The target is an antibiotic biosynthesis monooxygenase from Microbacteriaceae.

Target sequence: MDKNEPVVVTAAFRPLPGHREQVMDALRTAIPRVHEEPGCELYAIVAASDDDILMLEKWTRVADLDIHSEGEAVADLKQAIEGHLREPIDVAWYSPIPLGQAAKGQL

Starting binder: NNLNFSEEEEEEIYRAFRRFYRFYGYFSYSGGDEETSERTIARNFARYYQFRNGGFNSEDIEALARRFIRLYRRASQ

Folding the sequences together gives this model.
């Protein structure tokens, strides 16, 4: 795997019952900070079933994602959500496959 | 079933697991139960490993990861 390749990430946050607001507060703080990190092309959340929250991410390079993983914003996010999730964040990594119009077929 | 991994392969995969756990294992201290935590971490690692290395069956890596979680936790104590 070439660390100069782009990467898409999904991360599911699964709050304990009654803890959704604590998780949302942590994400509200983290998201603007992560947007300033080199290579961050997308870092955005959607509401999933129940109280779950799905993060969608795009990084220009896998190397940028690795730097993000060691960064202060993620460290603070981890601290803020400790004890508020019913399981660890469920994470998956993908290689984007651009097709068609860039604005519609590229992540 | 991890019978297809040599000792050398397991050691290399375990080194990858330690690196992965530094970045993504912190979330294992969330408020959930131990069994659910183990399952999610193992599945995350299998996806991480497949994305970076490919080659092995995801279920085989996941099974190996459950063993690694125990080793890692013992080494961290």
């Amino acid at each position: 795997m070439d660390k100069n390749e782009p990467v898409v990430v999904t991360a599911a946050f699964r709050p304990l019952p009654g803890h959704r607001e604590q998780v949302m507060d942590a994400l509200r703080t983290a998201i603007p900070r992560v947007h300033e990190e080199p290579g961050c092309e997308l870092y955005a959340i959607v509401a999933a079933s129940d109280d779950d929250i799905l993060m969608l991410e795009k990084w220009t390079r896998v190397a940028d994602l690795d730097i993000h993983s060691e960064g202060e914003a993620v460290a603070d996010l981890k601290q803020a959500i400790e004890g508020h999730l019913r399981e660890p964040i469920d994470v998956a990594w993908y290689s984007p496959i651009p097709l068609g119009q860039a604005a519609k077929g590229q992540l | 079933n991890n019978l297809n991994f040599s000792e050398e392969e397991e050691e290399e995969i375990y080194r990858a697991f330690r690196r992965f756990y530094r970045f993504y294992g912190y979330f294992s201290y969330s408020g959930g139960d131990e069994e659910t935590s183990e399952r999610t971490i193992a599945r995350n690692f299998a996806r991480y490993y497949q994305f970076r290395n490919g080659g092995f069956n995801s279920e085989d890596i996941e099974a190996l990861a459950r063993r690694f979680i125990r080793l890692y936790r013992r080494a961290s104590q």

All structures here are computed, and every verdict on binding comes from a prediction of the interface, not a measurement.

Q: Binder F20, in helix 1, grazes target W93. Binder R52, in helix 2, forms a salt bridge with target D66 but lies near the like-charged K3. Are F20->S and R52->M tolerated without loss of predicted affinity?

A: No, predicted affinity falls sharply, and the starting design remains the parent, the best design so far. The variant cannot be placed on the target with confidence. Losing the salt bridge or the bulk of F20 could be responsible.

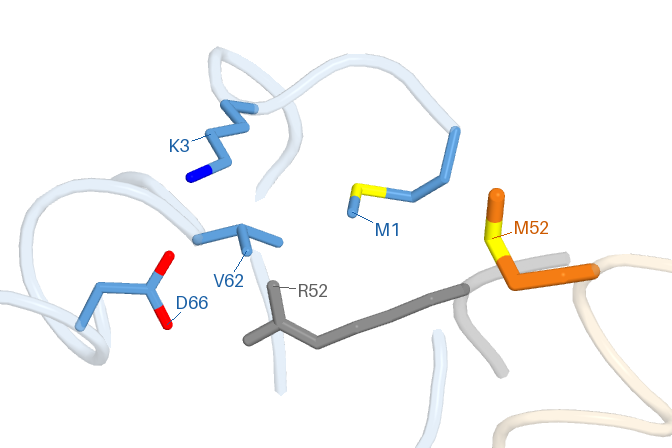
R52->M near target M1, K3, V62 and D66, with the variant laid onto the parent's pose, the old side chain gray, the new one orange and target residues blue. These views use one predicted model apiece and draw its polar contacts as dashes; a bond that most other predictions lack is treated as absent in the text.

Q: What would you expect from S28->A and R43->Y? Binder loop residue S28 brushes target P88, while R43 in helix 2 pairs with target D90.

A: Expect much weaker binding, so the parent stays. A28 still only brushes P88, Y43 finds no steady partner, and binder F51 loses target V62. The missing charge pair with D90 is the likeliest cost.

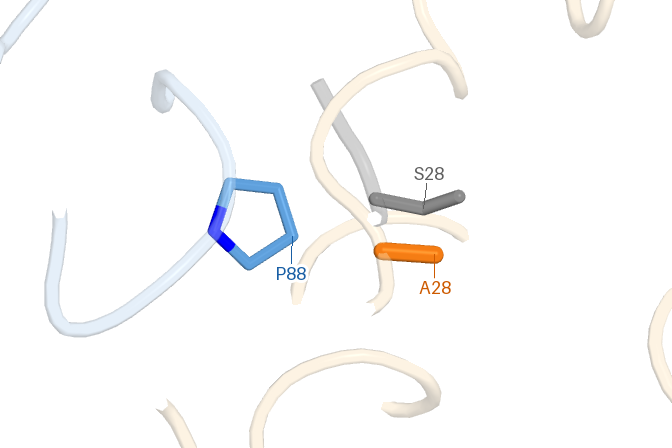
S28->A beside target P88.

Q: In binder helix 2, R47 pairs with target D90, hydrogen-bonds to the V91 backbone and rests on A92 and W93. Binder F51 lies against target V7, V62, W93 and Y94. True or false: R47->Y with F51->Q strengthens predicted binding.

A: False; predicted binding gets far weaker, and both changes are dropped. No reliable pose emerges. Removing a salt bridge while putting a polar amide on a hydrophobic patch probably undermines two anchors at once.

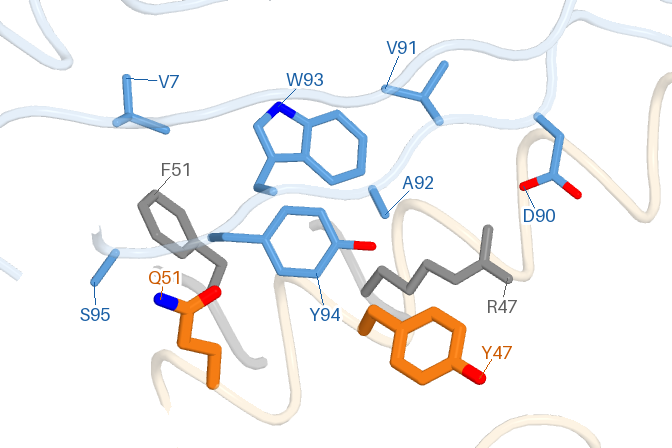
F51->Q and R47->Y, laid onto the parent's pose, with target V7 and D90 through S95.

Q: Binder G31, in the loop, skims target L16 and L85, and Y48 in helix 2 rests on target W93. Does the variant with G31->I and Y48->R outperform the parent at predicted binding?

A: No, it underperforms and is set aside. I31 settles against L16, and R48 keeps W93 while pairing with target D66, but binder Y26 leaves target K78. The new contacts may not repay the loss of a flexible glycine or an aromatic ring.

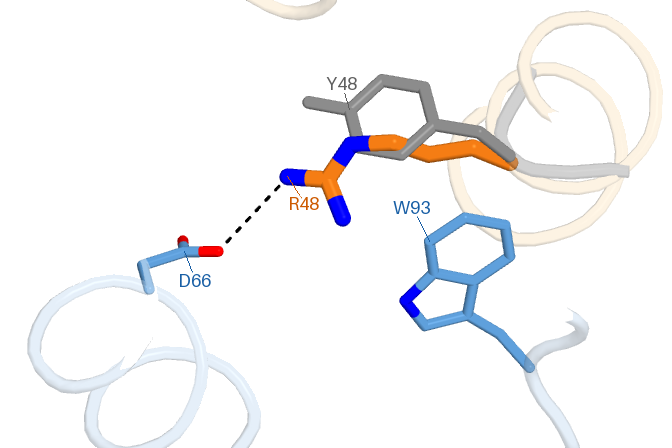
Y48->R with target D66 and W93.

Q: Can you predict the consequence of G32->W and Y48->R for target engagement? Binder loop residue G32 lightly touches target L85 and R86, and Y48 lies on W93.

A: Probably weaker engagement, so neither is kept. W32 covers target L85 through P88 and hydrogen-bonds to the L85 backbone, and R48 again pairs with D66. Binder S30 gains a hydrogen bond to target E82, while F27 loses I81. Y48->R is common to this step and the previous one, which makes it a suspect, but each also replaces a loop glycine.

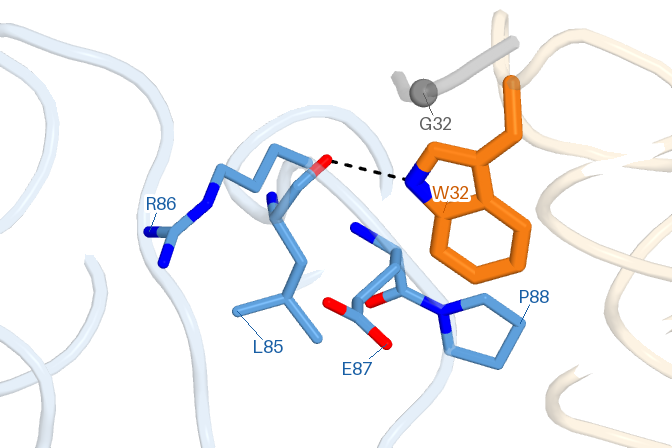
G32->W with target L85, R86, E87 and P88.

Q: Would you expect Y26->N and F51->S to help the binder engage? Its loop residue Y26 leans on target K78, and F51 covers the hydrophobic patch around target V7 and W93.

A: No, they are predicted to hinder engagement severely, and the parent stands. N26 hardly reaches K78, S51 makes only a backbone hydrogen bond to target M1, and binder F27 loses target I81 and P88. Serine is probably too small and polar to cover the patch.

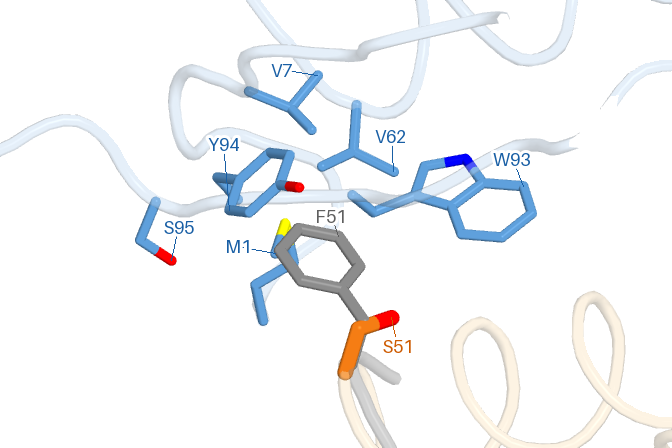
F51->S with target M1, V7, V62, W93, Y94 and S95.

Q: Binder F23, in helix 1, contacts target S69 and E70, and its backbone hydrogen-bonds to K78. Binder T40, in helix 2, hydrogen-bonds to target E87 and touches P88 and D90. Are F23->N and T40->V tolerated without loss of predicted affinity?

A: Yes, and predicted affinity even improves, making this variant the parent. N23 hydrogen-bonds to S69, a bond that binder Y24 gives up. V40 nestles against E87 and P88, while binder T36 eases off E87. An amide plausibly suits the serine, and valine the proline ring, but either change could account for the gain.

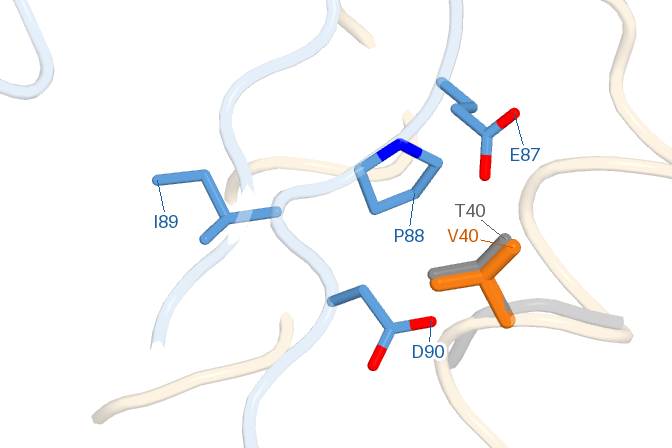
T40->V with target E87, P88, I89 and D90.

Q: What would you expect from Y29->D and F51->A? Binder loop residue Y29 grazes target E82, and the patch under F51 now includes target M1 and S95.

A: Expect much weaker binding; the parent is retained. D29 brushes E82 and G83, and A51 has just a backbone hydrogen bond to M1. Binder Y24 and S30 pick up target S69 and L85, respectively. The uncovered patch is again the likely problem, though an acid near E82 may add to it.

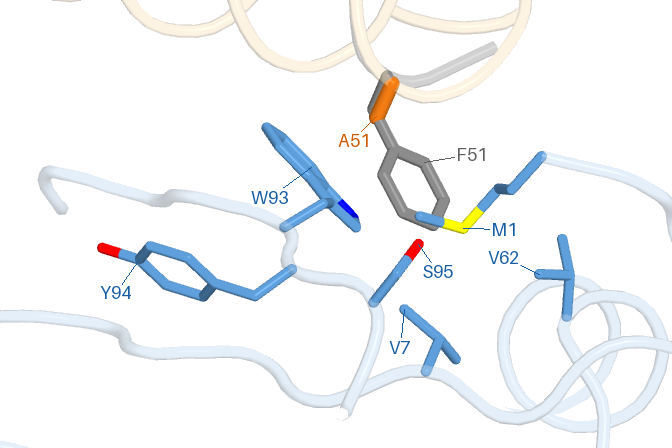
F51->A with target M1, V7, V62, W93, Y94 and S95.

Q: Binder Y26 now has no steady target contact, and Y48 still rests on target W93. True or false: Y26->W with Y48->F strengthens predicted binding.

A: False; predicted binding is essentially unchanged, and the parent stays. F48 keeps W93, suggesting the hydroxyl is dispensable. W26 reaches target K78, I81 and E82, but binder F27 trades K78, I81 and I89 for E87, so gains and losses may cancel.

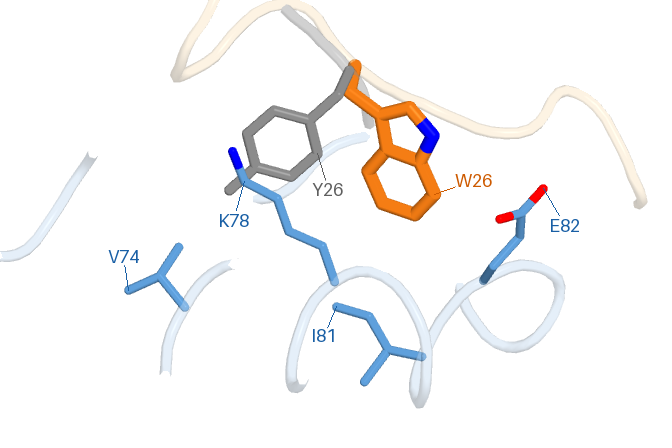
Y26->W with target V74, K78, I81 and E82.

Q: Binder Y24, in helix 1, lies against target W93, and T36 in helix 2 skims target E87. Does the variant with Y24->F and T36->L outperform the parent at predicted binding?

A: No, it underperforms and is not kept. L36 contacts E87, F24 shifts to target S69, and binder F20 moves against W93. Binder N23 loses its hold on S69, hinting that tyrosine at 24 helps position helix 1.

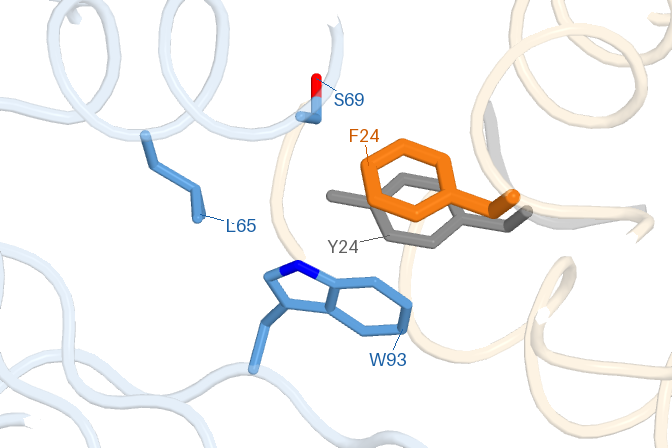
Y24->F with target L65, S69 and W93.

Q: Can you predict the consequence of Y24->N and I41->Y for target engagement? Binder Y24 touches target W93, and I41 in helix 2 sits on target P88.

A: Probably far weaker engagement, so both are dropped. Y41 keeps P88, but N24 leaves W93 and scarcely reaches S69. Binder N23 again loses S69, which fits a positioning role for Y24, although the bulkier Y41 may also cost something.

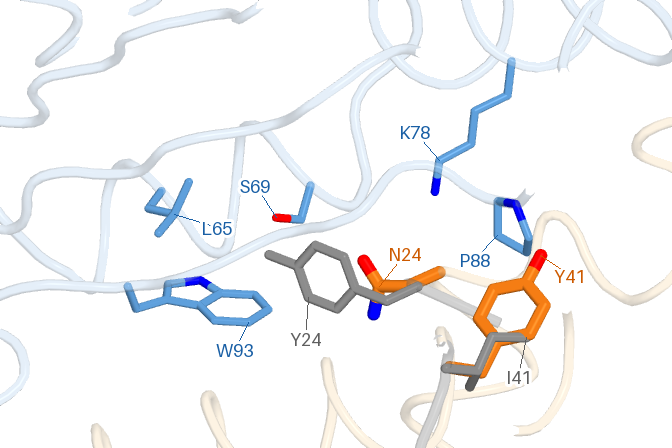
Y24->N and I41->Y with target L65, S69, K78, P88 and W93.

Q: Would you expect G32->Q and R47->L to help engagement? Binder G32 skims target L85 and R86, while R47 bonds to target D90 and V91 and rests on A92 and W93.

A: No, they should hinder it, and the parent carries on. Q32 hydrogen-bonds to the target backbone at L85 and E87, and binder T36 regains E87, but F27 loses I81. L47 keeps A92 and W93 without either polar bond, suggesting that packing alone cannot replace arginine.

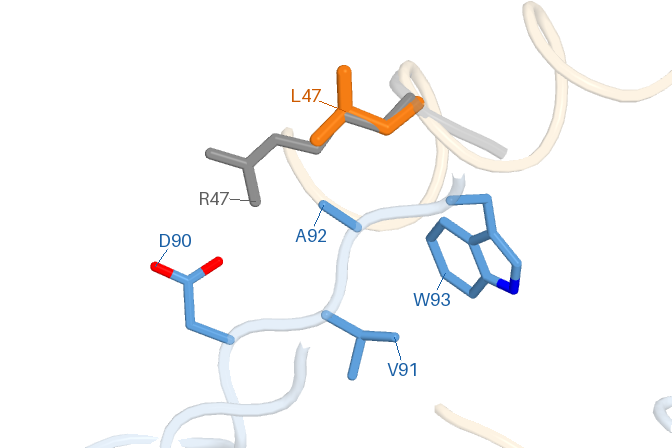
R47->L with target D90, V91, A92 and W93.

Q: Binder N44, in helix 2, hydrogen-bonds to the target backbone at I89 and V91, and F51 covers its hydrophobic patch. Are N44->H and F51->Y tolerated without loss of predicted affinity?

A: No, predicted affinity drops steeply, and neither is kept. The variant has no trustworthy pose. Histidine may not reproduce the amide's bonds, or the patch may not accept a hydroxyl.

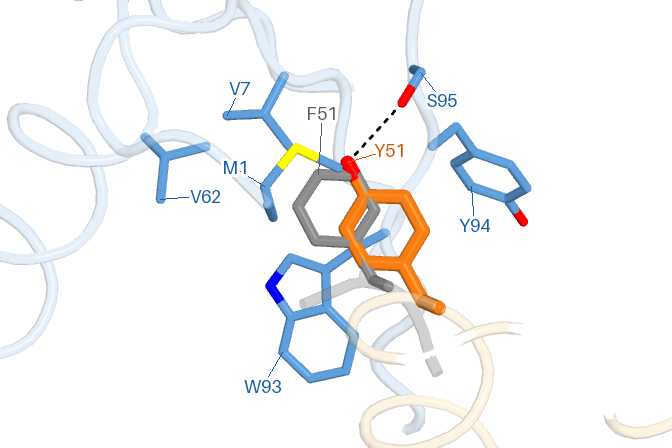
F51->Y, laid near target M1, V7, V62, W93, Y94 and S95.

Q: What would you expect from F20->G and S37->T? Binder F20 grazes target W93, and S37 in helix 2 sits against target P88.

A: Expect much weaker binding, leaving the parent in place. T37 keeps P88 and G20 has no steady contact, while binder N23 loses target S69 and F27 loses I81. Glycine may loosen helix 1. Both steps that shrink F20 fare badly, so it may support the binder's own fold.

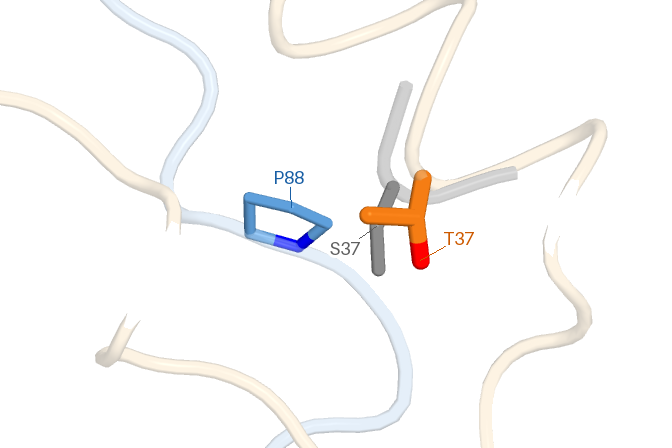
S37->T beside target P88.

Q: Binder loop residue F27 lies against target K78, I81 and I89, and R47 bonds to target D90 and V91. True or false: F27->Y with R47->H strengthens predicted binding.

A: False; predicted binding gets weaker, and the changes are discarded. Y27 loses I81, and H47 retains only the packing on A92 and W93. As with leucine, the missing salt bridge and backbone bond probably matter.

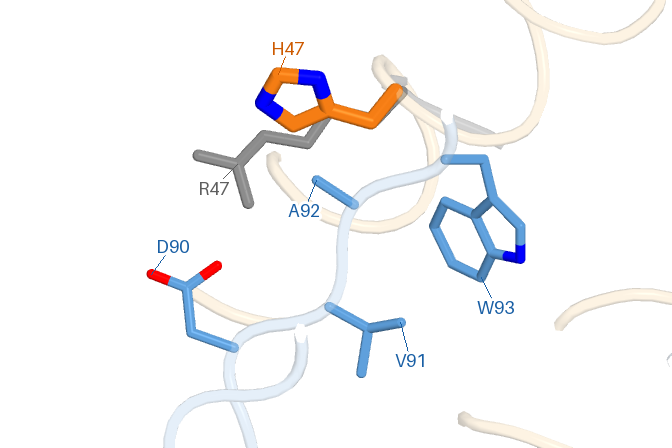
R47->H with target D90, V91, A92 and W93.

Q: In the binder loop, Y26 has no steady target partner and S28 brushes target P88. Does the variant with Y26->L and S28->G outperform the parent at predicted binding?

A: Yes, it outperforms and becomes the parent. L26 only grazes P88, but G28 forms a backbone-to-backbone hydrogen bond with target G83, and binder F27 gains target F13, V74 and L77. Glycine may let the loop bend and seat F27 more deeply, though L26 could contribute too.

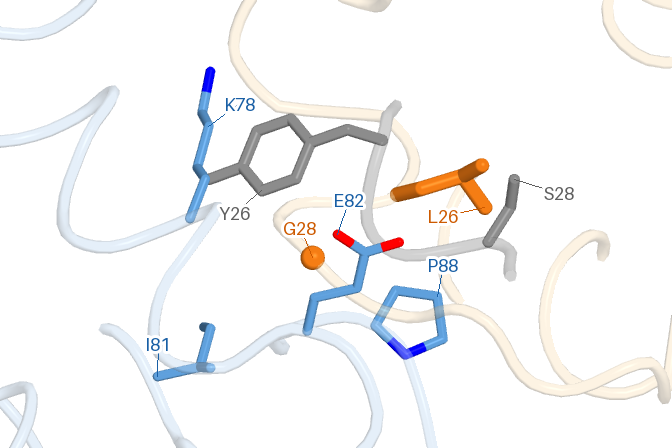
S28->G and Y26->L, with the old binder laid onto the new pose, near target K78, I81, E82 and P88.

Q: Can you predict the consequence of R22->Q and N44->Q for target engagement? Binder R22, in helix 1, skims target K78, while N44 bonds to the I89 and V91 backbone and fits against D90 and V91.

A: Probably far weaker engagement, so the parent holds. The Q22 backbone hydrogen-bonds to K78, binder Y24 gains V91, and Q44 keeps the backbone bonds but loses the close packing. Binder F27, S30 and V40 lose target F13, G83 and E87, respectively. The longer amide may nudge the binder out of position.

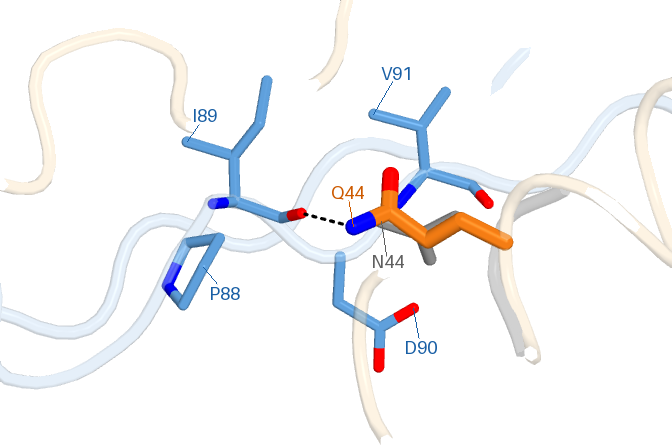
N44->Q with target P88, I89, D90 and V91.

Q: Would you expect S6->T and E12->A to help engagement? Neither binder residue, S6 in the N-terminal loop or E12 in helix 1, steadily touches the target.

A: No, predicted engagement seems unaffected, and the parent is kept. Neither new residue makes a steady contact, which probably explains the lack of effect.

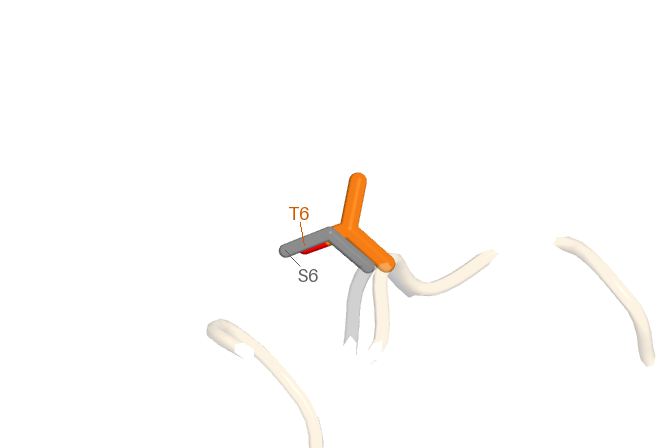
S6->T, with no target residue close enough to be drawn.

The best design overall carries F23->N, T40->V, Y26->L and S28->G. Its interface is modelled with confidence, and it is predicted to bind far better than the start.

Final binder: NNLNFSEEEEEEIYRAFRRFYRNYGLFGYSGGDEETSERVIARNFARYYQFRNGGFNSEDIEALARRFIRLYRRASQ

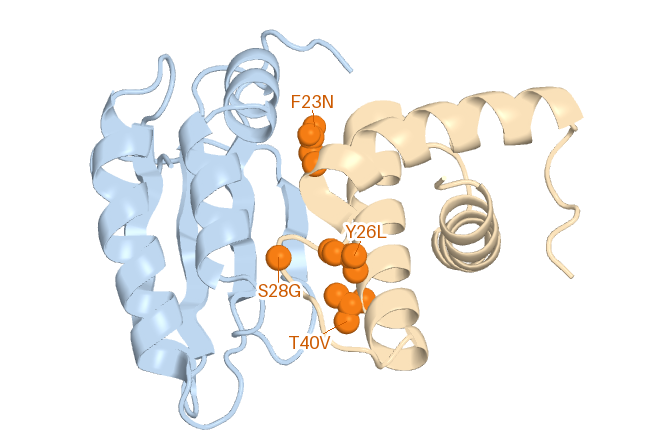
The final complex, with the target pale blue, the binder pale orange and side chains that differ from the start as orange spheres.

Because the changes come in pairs, the preferences at single positions are inferences. Along the target strand, the predictions favor a short amide at binder 44 for the I89 and V91 backbone, and arginines at 43 and 47 for D90. They favor phenylalanine at 51 on target V7, V62, W93 and Y94, aromatic rings at 24 and 48 beside W93, and arginine at 52 for D66.

Elsewhere, they favor asparagine at binder 23 for target S69 and valine at 40 against P88. Leucine at 26 and glycine at 28 accompany a loop that seats binder F27 among target F13, V74, L77, I81 and I89.

The predictions argue against shrinking binder F20, replacing Y24, N44 or F51, and giving up the arginines that pair with target D90. They also discourage large side chains at the loop glycines 31 and 32, where added contacts come with no predicted gain.